Target, a ferrous iron transporter FeoA-like domain-containing protein from Alphaproteobacteria (residues unprefixed): MIALLDKAPLGVAVRIARINWNAMSDDEGRRLREFGLMEGCEIMPLHRGSIFSRDPLALTIGRMKVIIRSNQAAAIEIEAITA

Starting antibody Fv (heavy chain H:, light chain L:, each numbered sequentially): VH: EVQLVESGGGLVQPGGSLRLSCAASGFTFSSYWMNWVRQAPGKGLEWVGEIQRKTQSYTTHYAESVKGRFTISRDDSKNSLYLQMNSLKTEDTAVYYCARENVIRGPNYNLYDAFDPWGQGTTVTVSS VL: DIVMTQTPLSLSVTPGQPASISCKSSQSPDPMVIFTNLNWVLQKPGQSPQRLIYEISNRASGVPDRFSGSGSGTDFTLKISRVEAEDVGVYYCMQLLPYVTFGQGTKLEIK

Predicted complex (target, then binder):
């Protein structure tokens, strides 16, 4: 079963397994790469917004706290961090 | 008690090398990012670089002023952080601090980064 | 590279009076970034730096409530409502995104 970031539990660190960059606009993909989003990196979902269109998802990338939309999160496969 | 103790400072000639150590105690060293920060005599603080955790492949990043000359490493089994300094210049003269990058969990699962604690520092002098 | 500019660089204050230190970033935050991770660090005379304020306005454990931090965008401020003798030292702002940069420092003295 593939686990996707848009359904990930909050407050639990996960590793990026795969990113479908083609599901993102060129601008969106470029910005996320600049923030260090890449396969193998550790991230943590923090909060989901409910006031807007059930977006955004707030998450950490390294020191950065970044907002993404649910459709961007659905383009990202995650896996558990093994000790 | 959470503690960091630097060592290995000394006098070295320009072009020389020196290796600094930072011994950690009182916390789970392997769970934290570690940083080196330096302070030239009478000057402010300057970040030198960072090293991340094992789960992040021990990734390192460096300030432009030291990139290519300095190497940060760690040995989690010895609770130790290292700074290898090569091709030293007179402008590398400073007190060198290690600092733990503490991630603080705040309300509503917010996460905050801060350097805490800092070590006491070790002095490096690069002089002819 | 991000430059953090502090003003003033030196401050002499009568005990019991307020003090204010400004820190300005050379770059605005990216709109996709929720907030700037701005810290304040104090280095007392002859001591190592120590954490004072994290993420703009949160006091570290043991820091008196006369210290407060505020700001947004590129402009940040540290205030001391009543300066005491133990507050002497050099105050640095410190930003951590994407890499760490310190301000030049502000030396606080008692007059």
């Amino acid at each position: 079963m593939i686990a996707l970031l848009d359904k990930a539990p909050l407050g639990v660190a996960v590793r990026i397994a795969r990113i479908n960059w083609n599901a993102m606009s060129d601008d969106e993909g470029r910005r996320l790469r600049e923030f260090g989003l890449m396969e193998g990196c550790e991230i943590m979902p923090l909060h989901r917004g409910s006031i807007f269109s059930r977006d955004p998802l707030a998450l950490t990338i390294g020191r950065m706290k970044v907002i993404i939309r649910s459709n961007q999160a659905a383009a990202i496969e995650i896996e558990a961090i093994t000790a | 008690e959470v503690q960091l103790v630097e060592s290995g400072g000394g006098l070295v000639q320009p072009g020389g090398s020196l290796r600094l150590s930072c011994a950690a105690s009182g916390f789970t060293f392997s769970s934290y990012w570690m940083n080196w920060v330096r302070q030239a005599p009478g000057k402010g603080l300057e970040w030198v670089g960072e090293i991340q955790r094992k789960t992040q492949s021990y990734t390192t990043h460096y300030a432009e002023s030291v990139k290519g000359r300095f190497t940060i490493s760690r040995d989690d089994s010895k609770n130790s952080l290292y700074l290898q300094m090569n091709s030293l210049k007179t402008e590398d003269t400073a007190v060198y601090y290690c600092a733990r990058e503490n991630v603080i969990r705040g309300p509503n699962y917010n996460l905050y980064d801060a350097f805490d604690p800092w070590g006491q520092g070790t002095t490096v002098t690069v002089s002819s | 590279d991000i430059v953090m500019t502090q003003t003033p660089l030196s401050l002499s204050v009568t005990p019991g009076q307020p003090a204010s230190i400004s820190c300005k970033s050379s770059q605005s935050p990216d709109p996709m970034v929720i907030f700037t991770n701005l810290n304040w660090v104090l280095q007392k005379p002859g001591q190592s730096p120590q954490r004072l304020i994290y993420e703009i306005s949160n006091r570290a454990s043991g820091v008196p409530d006369r210290f407060s931090g505020s700001g947004s965008g590129t402009d940040f401020t540290l205030k001391i409502s009543r300066v005491e003798a133990e507050d002497v030292g050099v105050y640095y702002c410190m930003q951590l995104l994407p890499y760490v940069t310190f301000g030049q420092g502000t030396k606080l003295e008692i007059k």

All structures and binding changes here are computed predictions, not measurements.

Suppose H:T55L, L:D30F and L:P98Q were present. Would the starting antibody become a poorer binder?

Prediction: Yes, a poorer one. Originally, H:T55 in CDR-H2 hydrogen-bonds to E42, L:D30 in CDR-L1 forms a salt bridge with R31, and the L:P98 backbone in CDR-L3 hydrogen-bonds to R63. The design cannot be placed reliably, but leucine and phenylalanine lack the polar groups for the first two bonds.

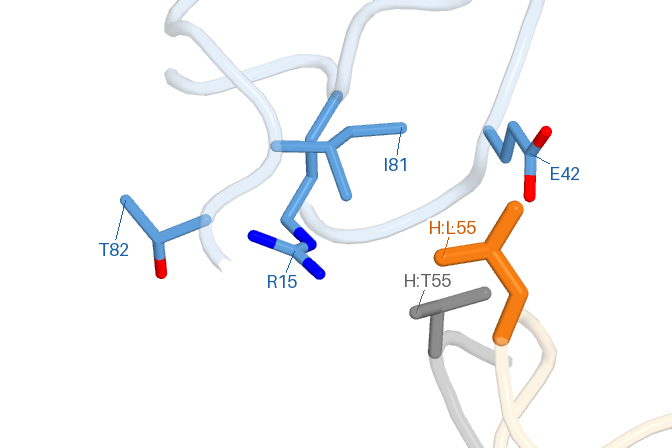
H:T55L beside target R15, E42 and I81, with the old side chain gray, the new one orange and target residues blue. Each close-up shows one of several predicted models, with close polar atoms joined by dashes; only those that persist from model to model count as bonds in the text.

Is combining H:N35Q, H:E101D and H:N108H harmful or helpful?

Prediction: Harmful, apparently. In the start, H:N35 hydrogen-bonds to R63, H:E101 forms a salt bridge with it, and H:N108 grazes H47. Altered side-chain lengths might disturb the fit around R63, but the new geometry is uncertain and no substitution can be singled out.

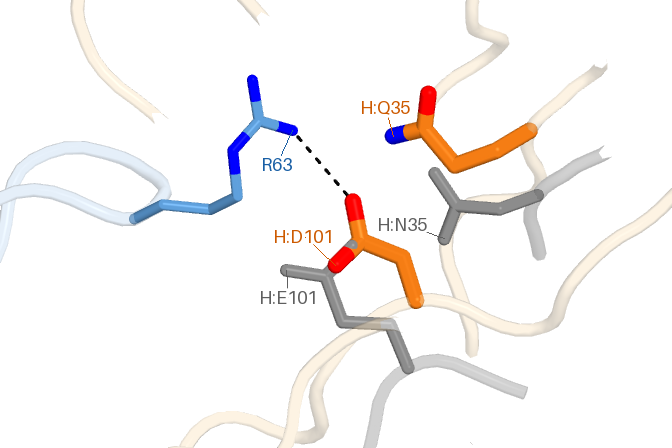
H:E101D and H:N35Q beside target R63.

Is the H:T55K, H:Q56H, L:D30F design going to bind the target worse?

Prediction: Yes, far worse. It replaces H:T55, which contacts E42 and I81, and H:Q56, which skims E42. No dependable pose emerges, though losing the L:D30 charge opposite R31 plausibly contributes.

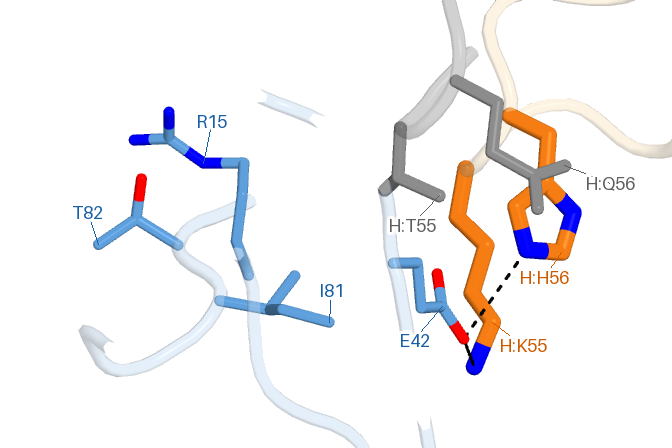
H:T55K and H:Q56H near target R15, E42 and I81.

After H:W33E, H:N108Y and H:Y112E, does binding go down?

Prediction: Yes, sharply. H:W33 in CDR-H1 lies against G62 and R63, whereas H:N108 and H:Y112 hardly reach the target. Glutamate cannot supply tryptophan's broad aromatic face, a possible cause, although the new arrangement is unresolved.

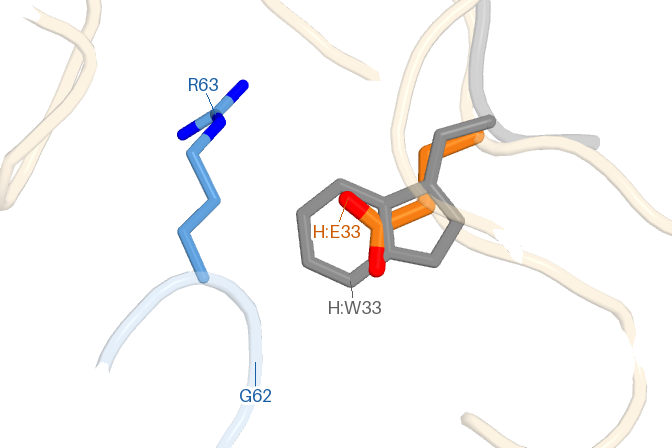
H:W33E by target G62 and R63, with the variant overlaid on the earlier design's pose.

If H:Y112R and L:L96V went into the binder, would the complex be more or less stable?

Prediction: About equally stable, so the start remains the best design so far. H:Y112 has only a faint contact with K65 to lose, and the smaller L:V96 still rests against R63. H:Y109 gains packing with K65 while L:L97 loses it with R63, perhaps an even trade.

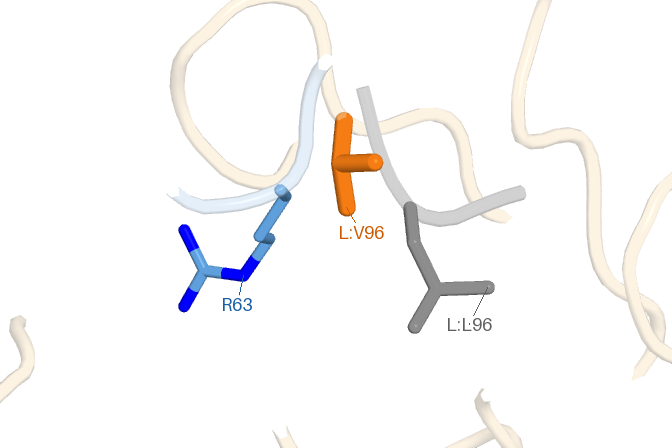
L:L96V beside target R63.

Do H:R105K, L:D30Q and L:I34Y improve complementarity at the interface?

Prediction: No, binding worsens. H:R105 only brushes M44, but L:D30 pairs with R31, and L:I34 bonds backbone to backbone with K65 while nestling against K65 and I67. Glutamine removes a charge and tyrosine may crowd its site, though there is no reliable pose to confirm this explanation.

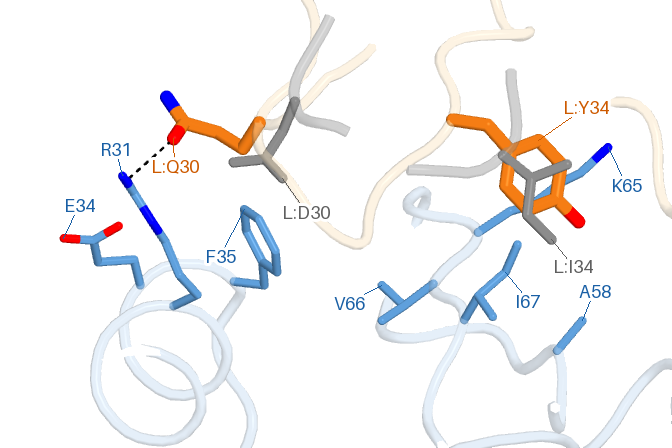
L:I34Y and L:D30Q among target R31, F35, K65 and I67.

Suppose H:D113H and L:F35G were present. Would this antibody become a poorer binder?

Prediction: No, a far better one, and both substitutions are carried forward. In CDR-H3, H:D113 scarcely meets R63, whereas histidine packs against it. L:G35 gives up phenylalanine's contact with K65, but H:N110 now hydrogen-bonds to that lysine and L:V33 reaches M64. The histidine ring may suit arginine's flat end, and glycine may let the loops settle closer; either could be responsible.

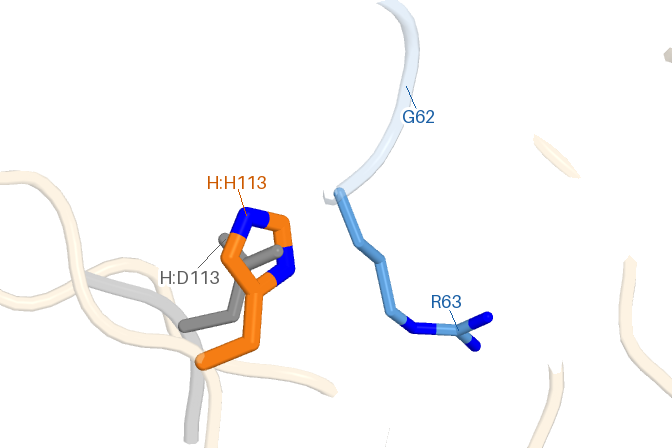
H:D113H beside target G62 and R63.

Is adding L:I34P and L:V100M harmful or helpful?

Prediction: Harmful, apparently. Proline keeps the packing with K65 and I67 but, having no amide hydrogen, loses the backbone bond to K65. That seems the likelier cause, since L:M100, like the valine before it, only grazes R63.

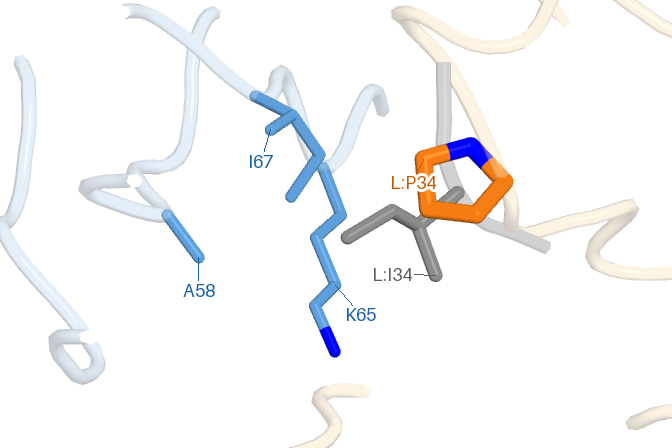
L:I34P near target A58, K65 and I67.

Is the H:W33Y, L:Y99W design going to bind worse?

Prediction: Yes, worse. H:W33 covers G62 and R63, while tyrosine merely skims G62, suggesting that the larger ring matters. L:W99 stays as marginal to R63 as L:Y99, and a new hydrogen bond from H:Q56 to E42 apparently fails to compensate.

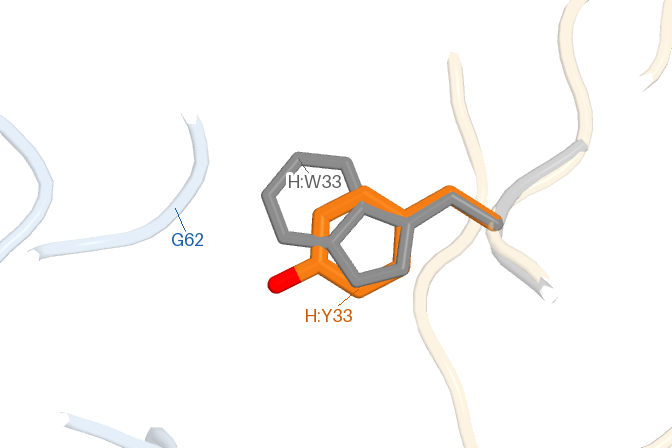
H:W33Y by target G62, with the old binder overlaid on the new pose.

After H:Y109S, L:P31V and L:M32V, does binding go down?

Prediction: Yes, steeply. In the best design so far, H:Y109 lies against L46 and H47, L:P31 brushes R31, and L:M32 fits among R31, L32, F35 and V66. The new pose is uncertain, but short, branched valine probably fills that largely hydrophobic patch less well than flexible methionine.

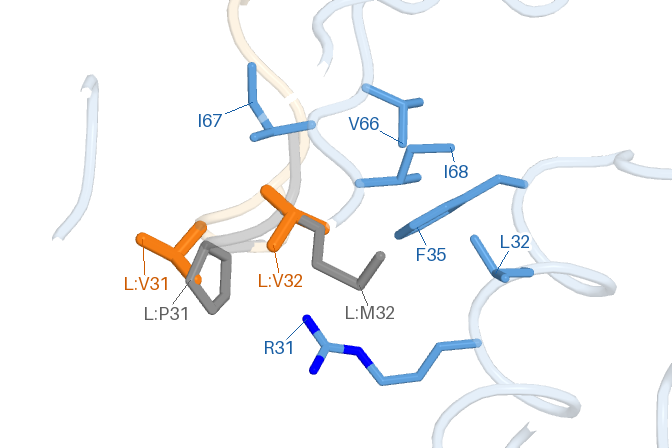
L:M32V and L:P31V among target R31, L32, F35 and V66.

If H:W33E, H:Y109S and L:V33E went in, would the complex be more or less stable?

Prediction: Much less stable. Three packing side chains go at once: H:W33 from G62 and R63, H:Y109 from L46 and H47, and L:V33 from target F35 and M64. Polar replacements may suit these surfaces poorly, though the design has no trustworthy placement.

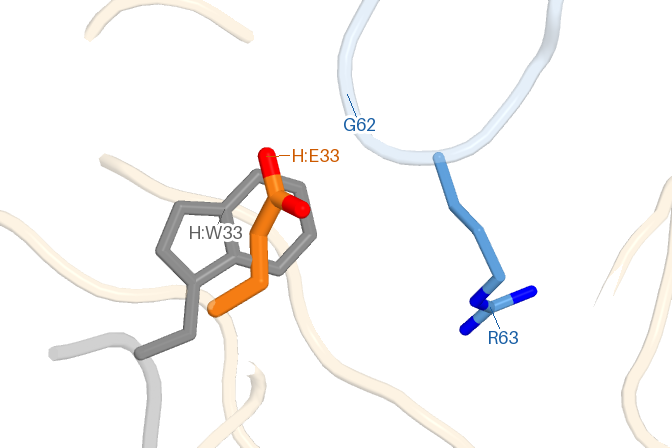
H:W33E beside target G62 and R63.

Do H:Y109R, L:D30E and L:L96H improve the fit to the target?

Prediction: No, binding worsens greatly. H:R109 leaves L46 and H47 for L10, and L:E30 keeps the R31 salt bridge but loses target F35. L:H96 still meets R63. The H:N110 bond to K65 also disappears, and together these losses may outweigh new packing between H:L111 and M44.

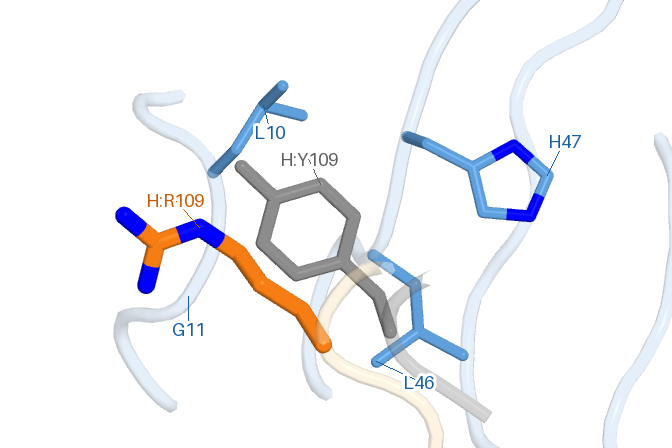
H:Y109R near target L10, G11, L46 and H47.

Suppose H:L111I, L:M32V and L:I34L were present. Would the antibody bind more poorly?

Prediction: Yes, more poorly. L:V32 retains the backbone bond to I67 and contact with R31 and F35, but no longer reaches L32 or V66. H:I111 gains packing with L46, and L:L34 preserves isoleucine's contacts. The shorter reach of L:V32, along with a lost bond from H:N110 to K65, therefore offers the likeliest explanation.

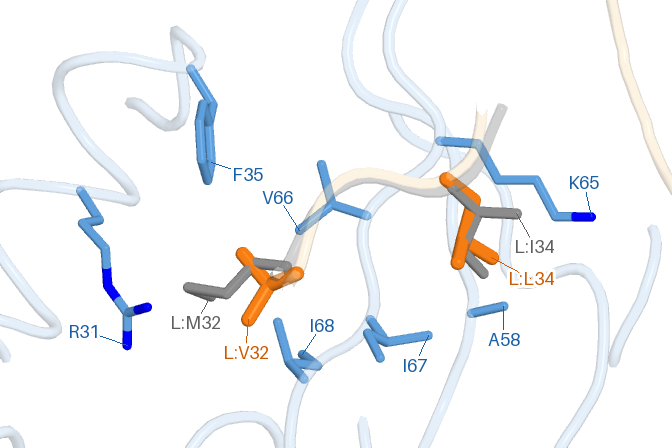
L:M32V and L:I34L among target R31, F35, K65 and I67.

Is combining H:L111P, L:L97G and L:P98K harmful or helpful?

Prediction: Helpful, apparently, and all three join the best design so far. H:P111 sits against L46, T60 and K65, where leucine only grazes the first two. In CDR-L3, L:G97 sheds packing with R63 and M64 but takes over the backbone bond to R63 from L:P98; L:K98 makes only glancing contacts. Elsewhere, L:E55 gains a salt bridge to K65, H:Y109 reaches L10 and G11, and H:N110 loses its hydrogen bond. The gain may reflect both loops reshaping together.

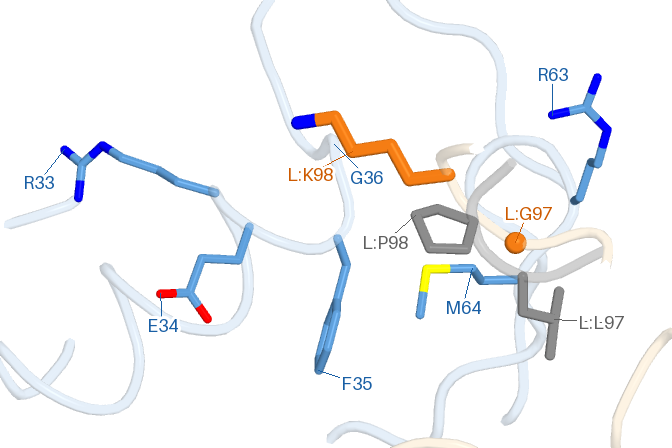
L:P98K and L:L97G near target E34, F35, R63 and M64.

Is the H:N110Y, H:H113Y design going to bind worse?

Prediction: No, about equally, and neither substitution is kept. H:Y113 packs against R63 as histidine does, suggesting either ring serves. H:Y110 keeps K65 and adds L46 and H47. A backbone bond from H:P111 to K65 appears while one from H:T55 to R15 vanishes, with no clear net benefit.

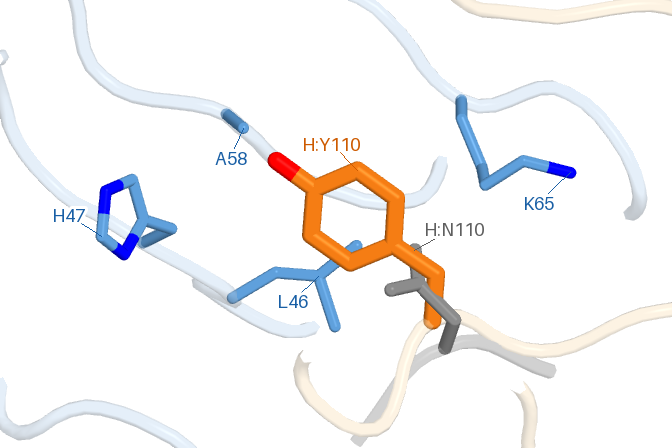
H:N110Y near target L46, H47 and K65.

After H:E101D, H:Y109S and L:I56V, does binding go down?

Prediction: No, it stays level, and the best design so far is unchanged. The shorter H:D101 loses packing but keeps the R63 salt bridge. H:S109 gives up L10, G11 and L46, so those contacts seem dispensable in this setting. Neither L:I56 nor its replacement in CDR-L2 steadily touches the target.

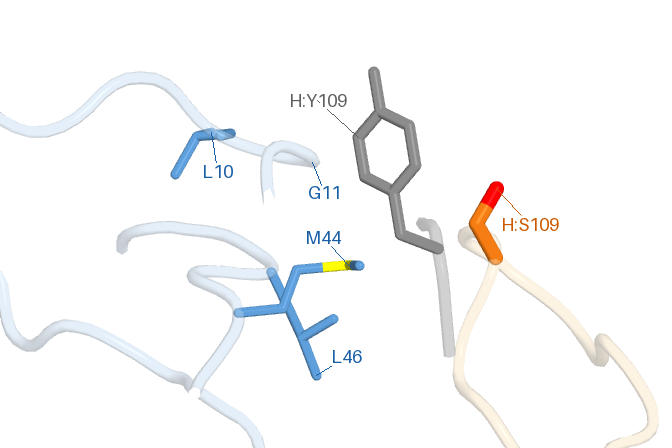
H:Y109S near target L10, G11 and L46.

If H:E50Q, H:N110E and L:D30E went in, would the complex be more or less stable?

Prediction: Less stable. Neutral H:Q50 loses the salt bridge to R63. H:E110 gains one to K65, and L:E30 retains both R31 and F35. The missing charge beside R63 is a plausible cause, although H:T55 also loses its bond to R15 and H:P111 its packing with K65.

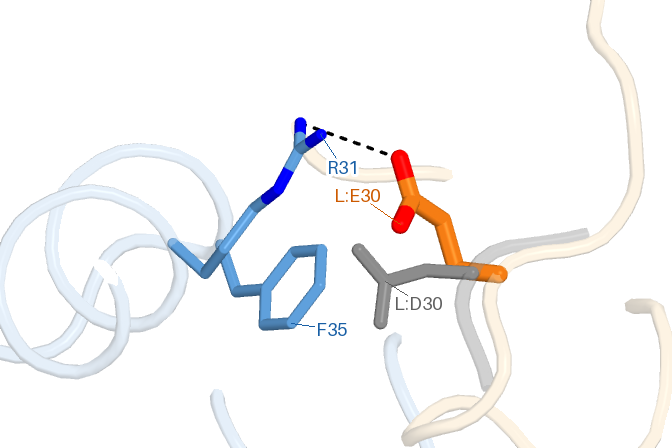
L:D30E beside target R31 and F35.

Which design comes out best overall?

Prediction: The one carrying H:L111P, H:D113H, L:F35G, L:L97G and L:P98K. It is expected to bind far better than the start, with moderate confidence in its modelled interface.

Its sequence: VH: EVQLVESGGGLVQPGGSLRLSCAASGFTFSSYWMNWVRQAPGKGLEWVGEIQRKTQSYTTHYAESVKGRFTISRDDSKNSLYLQMNSLKTEDTAVYYCARENVIRGPNYNPYHAFDPWGQGTTVTVSS VL: DIVMTQTPLSLSVTPGQPASISCKSSQSPDPMVIGTNLNWVLQKPGQSPQRLIYEISNRASGVPDRFSGSGSGTDFTLKISRVEAEDVGVYYCMQLGKYVTFGQGTKLEIK

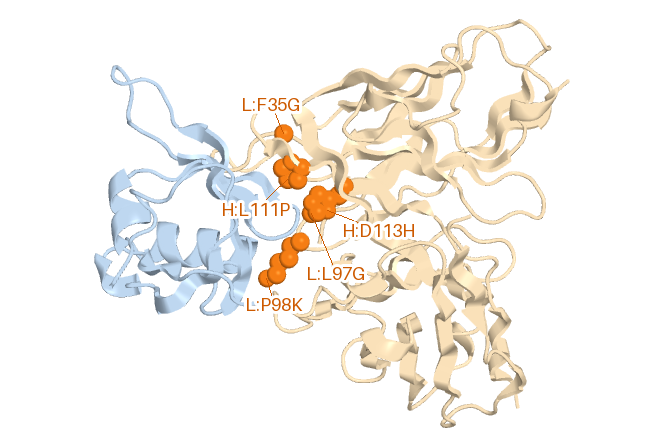
The whole final complex, target pale blue and binder pale orange, with side chains that differ from the start as orange spheres.

What does this target want from a binder?

The predictions favor surrounding R63 with acids at H:50 and H:101, a hydrogen-bonding asparagine at H:35, tryptophan at H:33 and a ring at H:113. Along the K65 to I67 strand, they favor backbone hydrogen bonds from CDR-L1, with long, hydrophobic methionine at L:32 and an aliphatic residue at L:34. Charged and polar partners complete the site: L:D30 for R31, L:E55 for K65, and H:R53 and H:T55 for E42.

Glycines at L:35 and L:97 and proline at H:111 are favored within their combinations, though none is tested alone. With the same caution, the predictions argue against shrinking H:W33 or L:M32, neutralizing H:E50 or L:D30, and placing proline at L:34.